Client: The target is a GAF domain-containing protein from a cyanobacterium, and the binder is a 94-residue minibinder.
Target sequence: MIPETVLPEVIENVFVANSKPQDVFAALLPAVCDVLHTNRCFLHLRNPRTRMYQNLCWRRSPEIPDTSTNGWEAEIEWEREDPMFAAALRAAPSIFVEDVELAGADVLNIDFERKYFGHRALIHAHLCQDGLLWAILQPCIFGHPRVWDEFDRSFIHQVLEKLKPFVLSYVRDAEVHKL
Starting binder, the first parent: SAEELRRLLDRLPPEARRRIFELMERVRRDAAAAPGGSGPDVEFAAFDALGAGLWEILREFGVEDRRLQLRILSAAQRLYNESDNFLEALAAVQ

In silico complex, binder last:
């Protein structure tokens, strides 16, 4: 039996009050951080056919590394060094990492996490449609481990489902207009 | 629960347990005294201080059991979330 939690009102309001995908993304990231008590949340938006991507990032303070990109960029082959990204590309279930330093090498590459992200705990949430990865939502904590309980896991699942149509619309629309 | 946290803390050296009680008391006190009341930044600061402080204490006292560390962290954060006065809840199970 899977517990069904009601989405917090602050999250419901993100999806109700905003019609444009960009506005949804901008409002969602800090709201996720407020609900989960996390330092940063970023959204890796991607076209699975072209491998063009864009990162949007909200951080609680400026000393936290910014993962945002300046527009759309081509993905490099991160999956060769990053087991979590490789799993995401395979449309595997979302990954909940309670302590980066204690996770096994089959889950993540600790040197990669230290070099590019710096976080200690994270959720690697996979937004997939028809076996294809369209986005990764990644809230995280710096400095100490974090236990992701049943509420946190249910919350992420529900957020991904609500977010999906906006991500699909945004990515597909971006491809059309980049002509 | 307070009972679960108490049982986990009983597996630690007494000084580590005392440090953890002092940490939890300090976190609640600082949150209550925060300018602006109880906004999301205050809630984050409390959660972060609890997590960081517990991690530091457990490492200082050589608690290497990964499962025990995570269970203590989880129980403390849950109790903080679920109780208006977790110090009273902890005292009630002593």
């Amino acid at each position: 039996m899977i517990p069904e939690t009601v989405l917090p009102e602050v999250i419901e309001n993100v999806f109700v009050a905003n019609s444009k995908p960009q506005d949804v993304f901008a409002a969602l990231l800090p709201a996720v951080c407020d609900v989960l008590h996390t330092n940063r949340c970023f959204l890796h938006l991607r076209n699975p056919r072209t491998r063009m991507y864009q990162n949007l990032c909200w951080r609680r303070s400026p000393e936290i590394p910014d993962t945002s990109t300046n527009g759309w960029e081509a993905e490099i082959e991160w999956e060769r060094e990053d087991p979590m990204f490789a799993a995401a590309l395979r449309a595997a279930p979302s990954i909940f990492v309670e302590d980066v330093e204690l996770a096994g090498a089959d889950v993540l590459n600790i040197d990669f996490e230290r070099k590019y992200f710096g976080h200690r705990a994270l959720i690697h949430a996979h937004l997939c449609q028809d076996g294809l990865l369209w986005a990764i939502l990644q809230p995280c904590i710096f400095g100490h481990p974090r236990v992701w309980d049943e509420f946190d896991r249910s919350f992420i699942h529900q957020v991904l489902e609500k977010l999906k149509p906006f991500v699909l619309s945004y990515v597909r629309d971006a491809e059309v207009h980049k002509l | 629960s307070a009972e679960e946290l108490r049982r986990l803390l009983d597996r630690l050296p007494p000084e580590a347990r005392r440090r953890i009680f002092e940490l939890m008391e300090r976190v609640r006190r600082d949150a209550a005294a925060a300018p602006g009341g109880s906004g999301p930044d205050v809630e984050f600061a409390a959660f972060d201080a609890l997590g960081a402080g517990l991690w530091e204490i457990l490492r200082e006292f050589g608690v290497e059991d990964r499962r025990l560390q995570l269970r203590i962290l989880s129980a403390a954060q849950r109790l903080y979330n679920e109780s208006d006065n977790f110090l009273e809840a902890l005292a009630a199970v002593q």
Structures and binding changes alike come from a computational model that scores predicted interfaces; nothing here is measured. The first variant is D48H+S74M. In the parent, D48 on helix 3 hydrogen-bonds to target H144, and S74 on helix 4 packs against target V147. What happens?

Consultant: This variant is predicted to impair binding by a large margin, so the parent stays. The model finds no settled placement for it, so the new side chains have no contacts to read. D48H trades an acid for an aromatic ring beside a target histidine, and S74M puts a long side chain where a small one sat. Either could be at fault, and the pair can't be separated here.

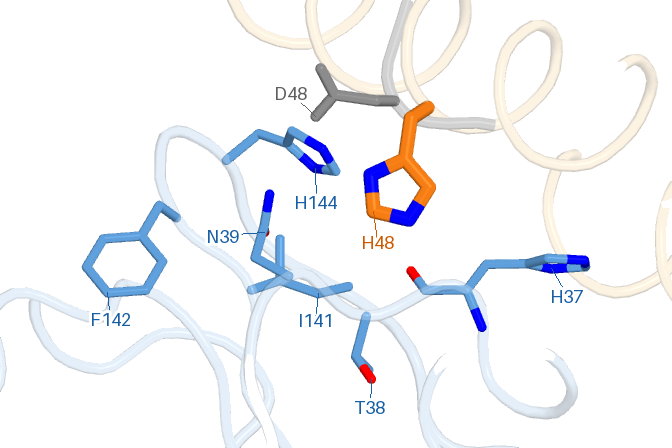
D48H laid onto the earlier design's pose, with the old side chain in gray, the new one in orange and target residues, including H37, F142 and H144, in blue. Dashes in these pictures mark polar contacts in a single prediction; the text goes by what most predictions agree on, which may be fewer bonds.

Client: Next is G37P+G51V. G37 is in a loop with no steady target contact. G51, on helix 3, only grazes target H144.

Consultant: Predicted affinity decreases sharply, and the parent is kept. Again the model can't settle on a pose. Both glycines do little at the interface themselves, so lost contacts are not an obvious cause. A plausible inference is that the added bulk is poorly tolerated, but which mutation matters more is unknown.

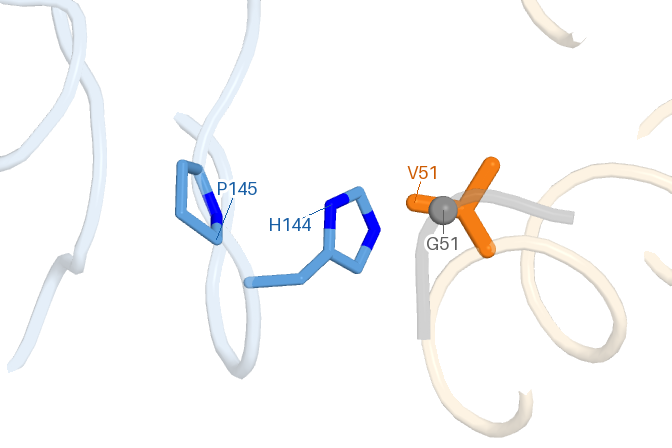
G51V, with target residues H144 and P145.

Client: Then D48E+L70F. D48 holds the hydrogen bond to target H144, while L70 on helix 4 lightly touches target E98, P145 and V147.

Consultant: This one is expected to hurt binding, and the parent stands. E48 keeps the bond to H144, and F70 gains packing on E98, D99, L102 and P145. Elsewhere, though, binder D41 loses its salt bridge with target R60. That loss may outweigh the new aromatic packing, but the result doesn't say which mutation causes it.

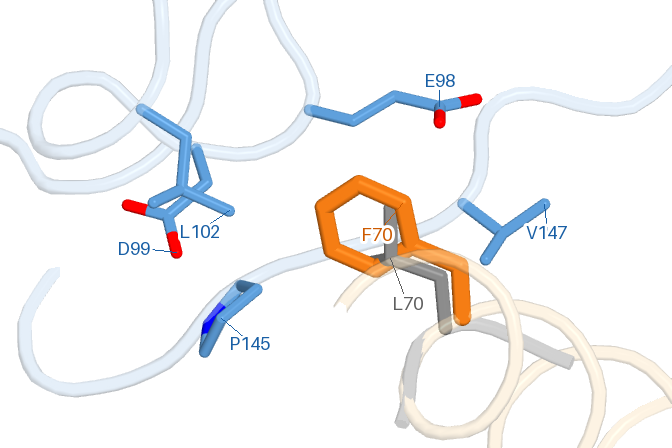
L70F, with target residues E98, D99, L102, P145 and V147.

Client: What about P40D+F44I, both on helix 3? P40 packs on target D34, and F44 sits against target H37, T38, N39 and R60.

Consultant: It is predicted to impair binding badly, so neither mutation is carried forward. No reliable pose emerges. P40D would set an acid near the acidic D34, and F44I gives up an aromatic ring; both are reasonable suspects, and the pair leaves them tangled.

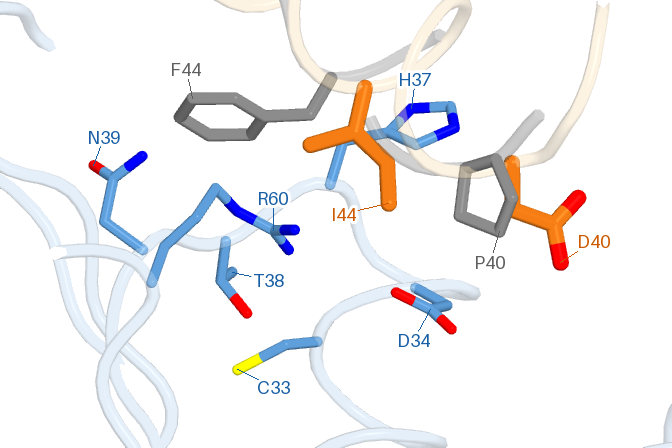
P40D and F44I, with target residues including D34, H37, N39 and R60.

Client: Now G51Y+R66L. G51 still only grazes H144, and R66 on helix 4 packs on target L102.

Consultant: Predicted affinity decreases, and the parent remains. Y51 does make new contacts, packing on H144 and R146 and hydrogen-bonding to the backbone of V147, but L66 no longer touches the target steadily. The binder also shifts in its pose: P40 loses D34, D41 loses R60 and F44 loses N39. The likely reading is that the tyrosine's gains come at the expense of contacts elsewhere.

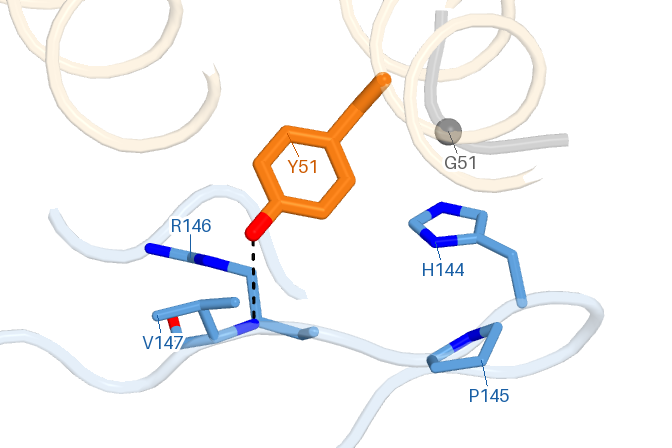
G51Y, with target residues H144, P145, R146 and V147.

Client: E60S is a single mutation on helix 3, where E60 has no steady target contact.

Consultant: Binding is predicted to stay about the same, so the parent is left unchanged. S60 has no steady contact either, which fits a position that takes no direct part in the interface.

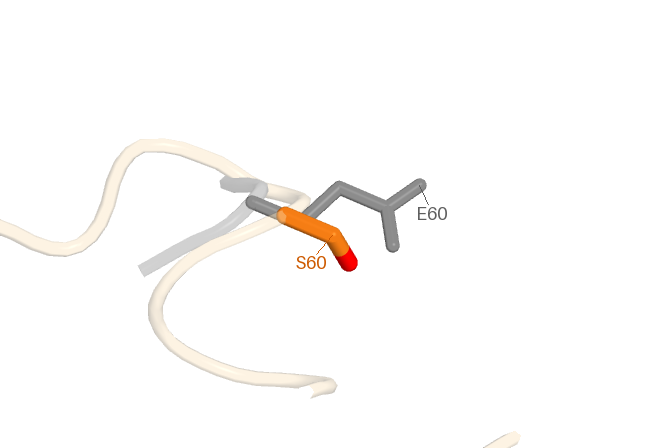
E60S, with no target residue close enough to be drawn.

Client: P40L tests position 40 by itself, replacing the proline that packs on target D34.

Consultant: It is expected to hurt binding severely, and P40 stays. The model has no dependable pose for L40. Leucine is greasy and more flexible than proline, and one inference is that it suits the spot beside a charged aspartate poorly.

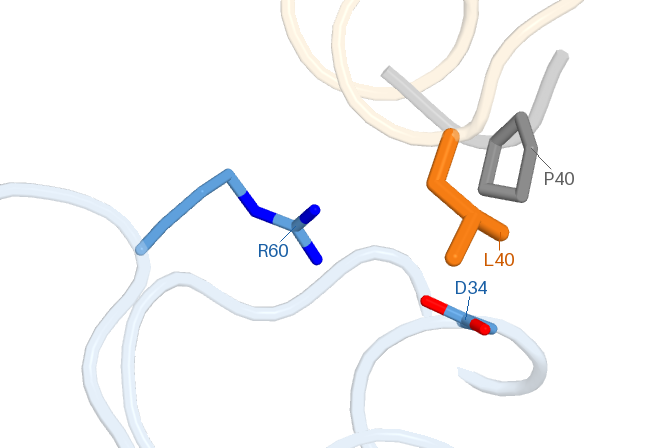
P40L, with target residues D34 and R60.

Client: S74I is also made alone. S74 packs on target V147.

Consultant: The variant is predicted to impair binding, so S74 is retained. I74 packs on D149 instead of V147. Meanwhile binder W55 loses R120 and H144, and L73 loses P145. The bulkier isoleucine probably disturbs its neighbours, since the losses extend beyond position 74.

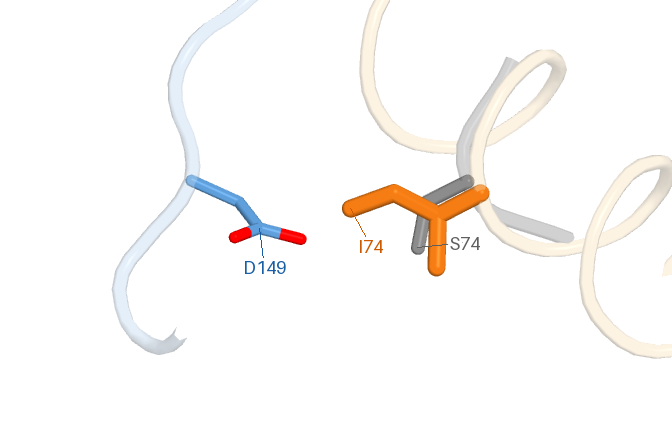
S74I, with the old binder laid onto the new pose and target residue D149 drawn.

Client: Next, E43N+F44M. E43 on helix 3 has only a faint contact with target H37; F44 covers H37, T38, N39 and R60.

Consultant: Predicted affinity falls heavily, and the parent holds. No trustworthy pose is available. Methionine is greasy but lacks phenylalanine's flat ring, which may matter against this mixed polar and charged patch. E43N changes too, so F44M can't take all the blame.

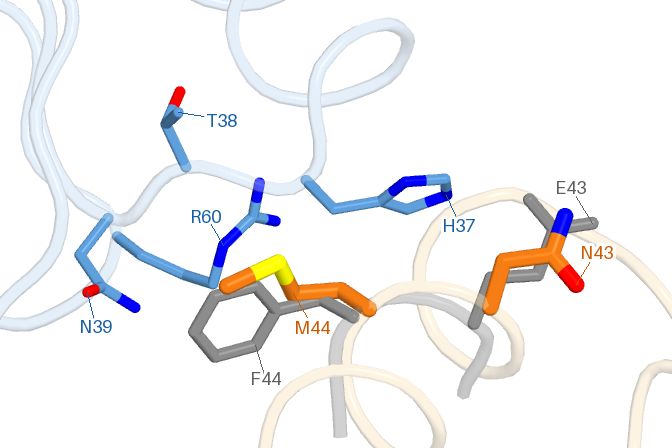
E43N and F44M, with target residues H37, T38, N39 and R60.

Client: P40N puts a polar side chain at position 40, again as a single mutation.

Consultant: Binding is predicted to weaken, though less drastically than with P40L, and the parent is kept. N40 has no steady contact with D34, and D41 loses its salt bridge with R60. Binder N81 gains a hydrogen bond to target H37, but that apparently doesn't compensate for losing a charge pair.

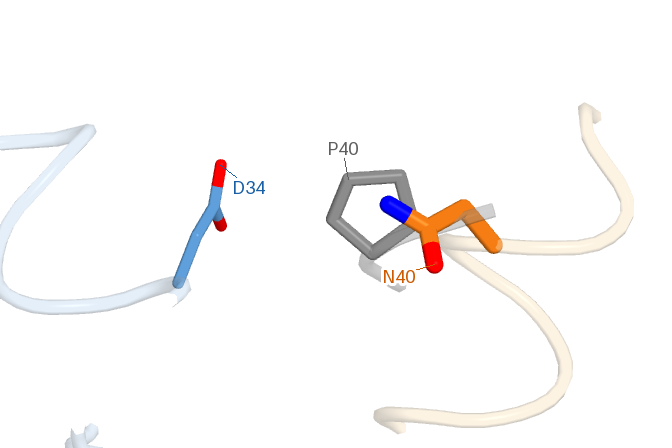
P40N, with target residue D34.

Client: F44H isolates position 44, swapping phenylalanine for a smaller, more polar aromatic.

Consultant: It is predicted to impair binding by a wide margin, so F44 stays. The pose can't be trusted, leaving no contacts to compare. Because histidine is still aromatic, a ring alone seems insufficient; the greasy bulk of phenylalanine probably counts too.

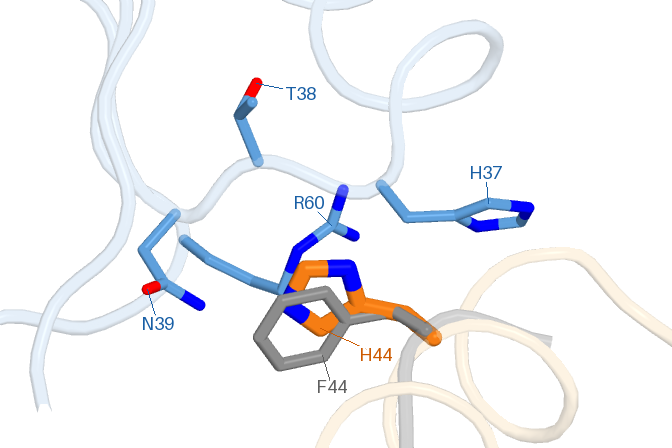
F44H, with target residues H37, T38, N39 and R60.

Client: Then A52S+S74F. A52 on helix 3 just brushes target H144, and S74 packs on V147.

Consultant: This variant is expected to hurt, and neither mutation is adopted. S52 touches H144 as lightly as before, while F74 keeps V147 and adds D149. Those contacts don't explain the weaker prediction.

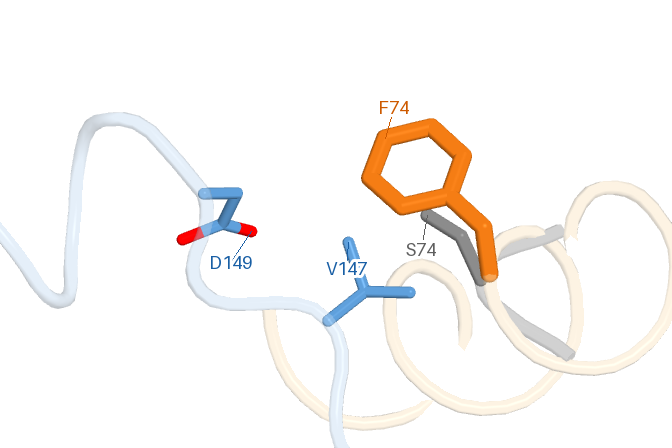
S74F, with target residues V147 and D149.

Client: F44Y+L73V keeps an aromatic at 44 and shortens L73, the helix 4 residue that packs on target P145.

Consultant: Predicted affinity decreases greatly, and the parent stays in place. Y44 keeps all four of phenylalanine's contacts and adds a hydrogen bond to N39. V73, however, has no steady target contact, and W55 loses H144. The contacts point toward the smaller valine as the problem, but the two mutations aren't separated.

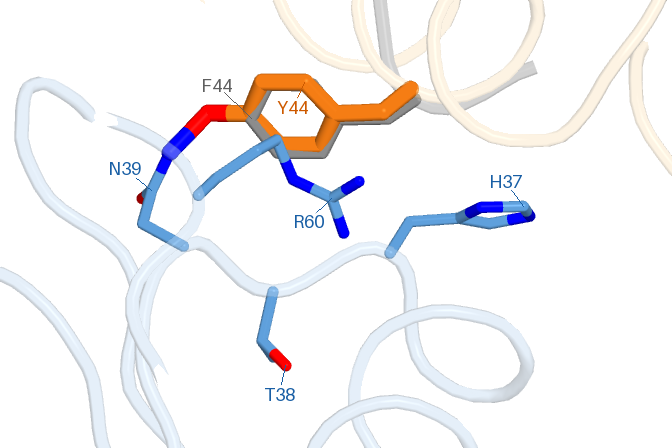
F44Y, with target residues H37, T38, N39 and R60.

Client: W55E is a single mutation on helix 3. W55 packs on target R120, H144 and P145.

Consultant: It is predicted to improve binding, and W55E becomes part of the new parent. E55 gives up the broad packing of tryptophan for a salt bridge with R120. The likely reason is simple: an acid meets a basic residue.

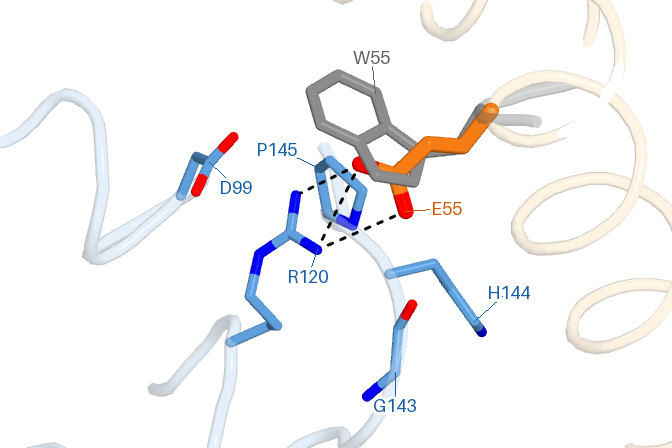
W55E, with target residues D99, R120, G143, H144 and P145.

Client: On that parent comes A32L+F47H. A32 on helix 2 has no steady target contact; F47 on helix 3 packs on target H37 and R146.

Consultant: Predicted affinity increases, so both mutations join the parent. L32 still has no steady contact, and H47 keeps H37 but not R146. Elsewhere A52 now packs on H144 and Q77 hydrogen-bonds to the backbone of V147, while R66 loses a salt bridge with D99. Those two gains may account for the improvement, though credit can't be split between the mutations.

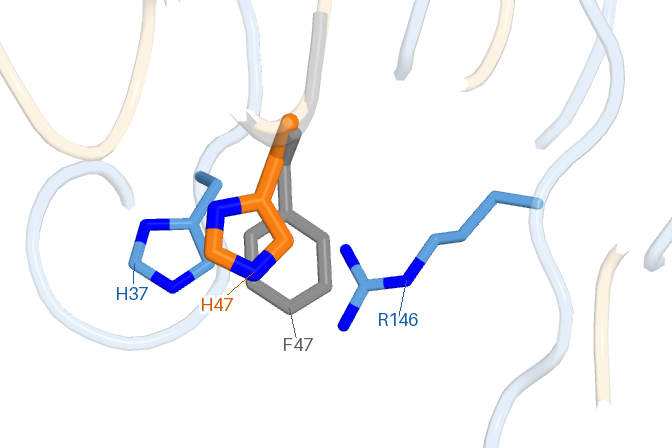
F47H, with target residues H37 and R146.

Client: Next is L70F+S74G. L70 packs on target L102 and P145, and S74 on V147.

Consultant: Binding is predicted to improve, and both mutations are carried forward. F70 reaches E98, D99, L102, P145 and V147, while G74 only skims V147. L73 also gains R146. The larger aromatic surface at 70 probably helps, perhaps with glycine leaving it room. L70F accompanied a weaker result beside D48E, but the partner and the parent both differ here.

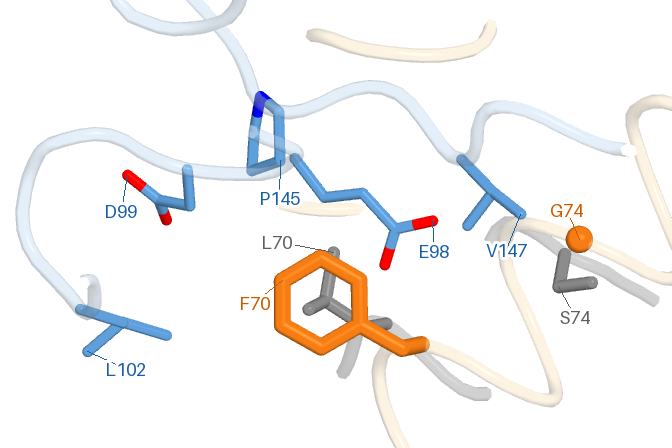
L70F and S74G, with target residues E98, D99, L102, P145 and V147.

Client: And H47K+E55I? H47 packs on target H37. E55 has its salt bridge with R120 and packs on P145, but lies near the like-charged D99.

Consultant: The variant is predicted to impair binding strongly, so the parent keeps H47 and E55. K47 still packs on H37 and adds a hydrogen bond to it. I55 retains P145 but loses the salt bridge, and binder R66 now sits near the like-charged R120. Losing the acid that faces R120 is a likely cause, though H47K may contribute.

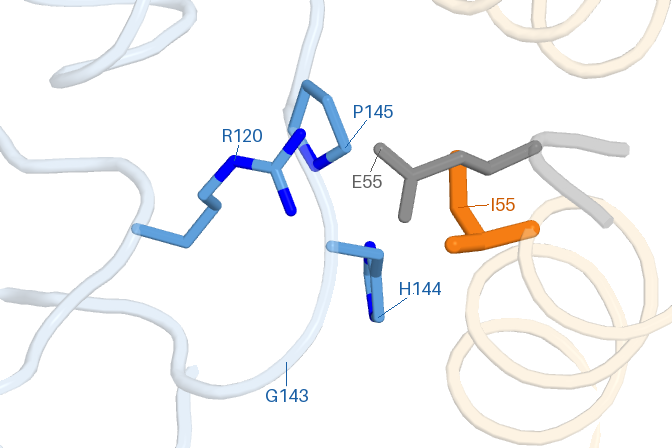
E55I, with target residues R120, G143, H144 and P145.

Client: Which design finishes best, then?

Consultant: The parent carrying W55E, A32L, F47H, L70F and S74G. Its binding is predicted to be far better than the starting design's.
Final binder: SAEELRRLLDRLPPEARRRIFELMERVRRDALAAPGGSGPDVEFAAHDALGAGLEEILREFGVEDRRLQFRILGAAQRLYNESDNFLEALAAVQ

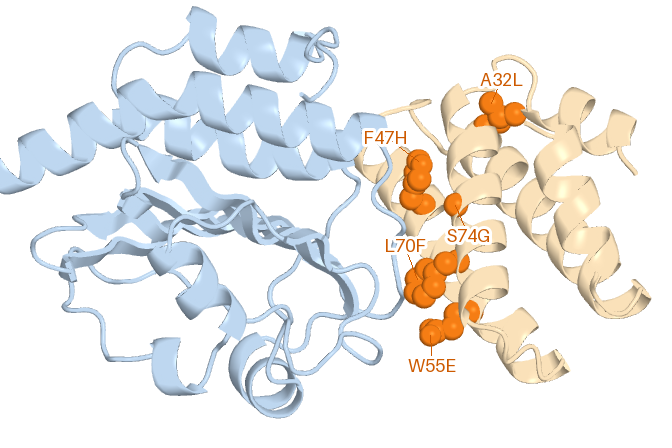
The whole final complex, with the target in pale blue, the binder in pale orange and the side chains that differ from the start as orange spheres.

Client: What does this target want from a binder?

Consultant: The predictions favor a compact proline at 40, beside D34: leucine and asparagine each do worse alone. Next to it, D41 pairs with R60, and that bridge is missing in several weaker variants. Position 44 favors phenylalanine against H37, T38, N39 and R60. Histidine fails alone, while isoleucine, methionine and tyrosine fail only in company, so their verdicts are less certain.

At 55, an acid facing R120 is the clearest single gain, even with D99 nearby. An aromatic at 70 looks useful over L102, P145 and V147, but its benefit is seen only together with S74G. Position 74 seems to want something small: isoleucine hurts alone, and methionine and phenylalanine appear in weaker pairs. Keep L73 on P145 and D48 on H144, with the caution that neither is tested alone. Histidine at 47 is acceptable beside H37, though its own contribution is unresolved.

Avoid bulk at 74, losing the charge pairs with R60 and R120, and judging a mutation by its new contacts alone: G51Y+R66L gains several and is still predicted to bind less well.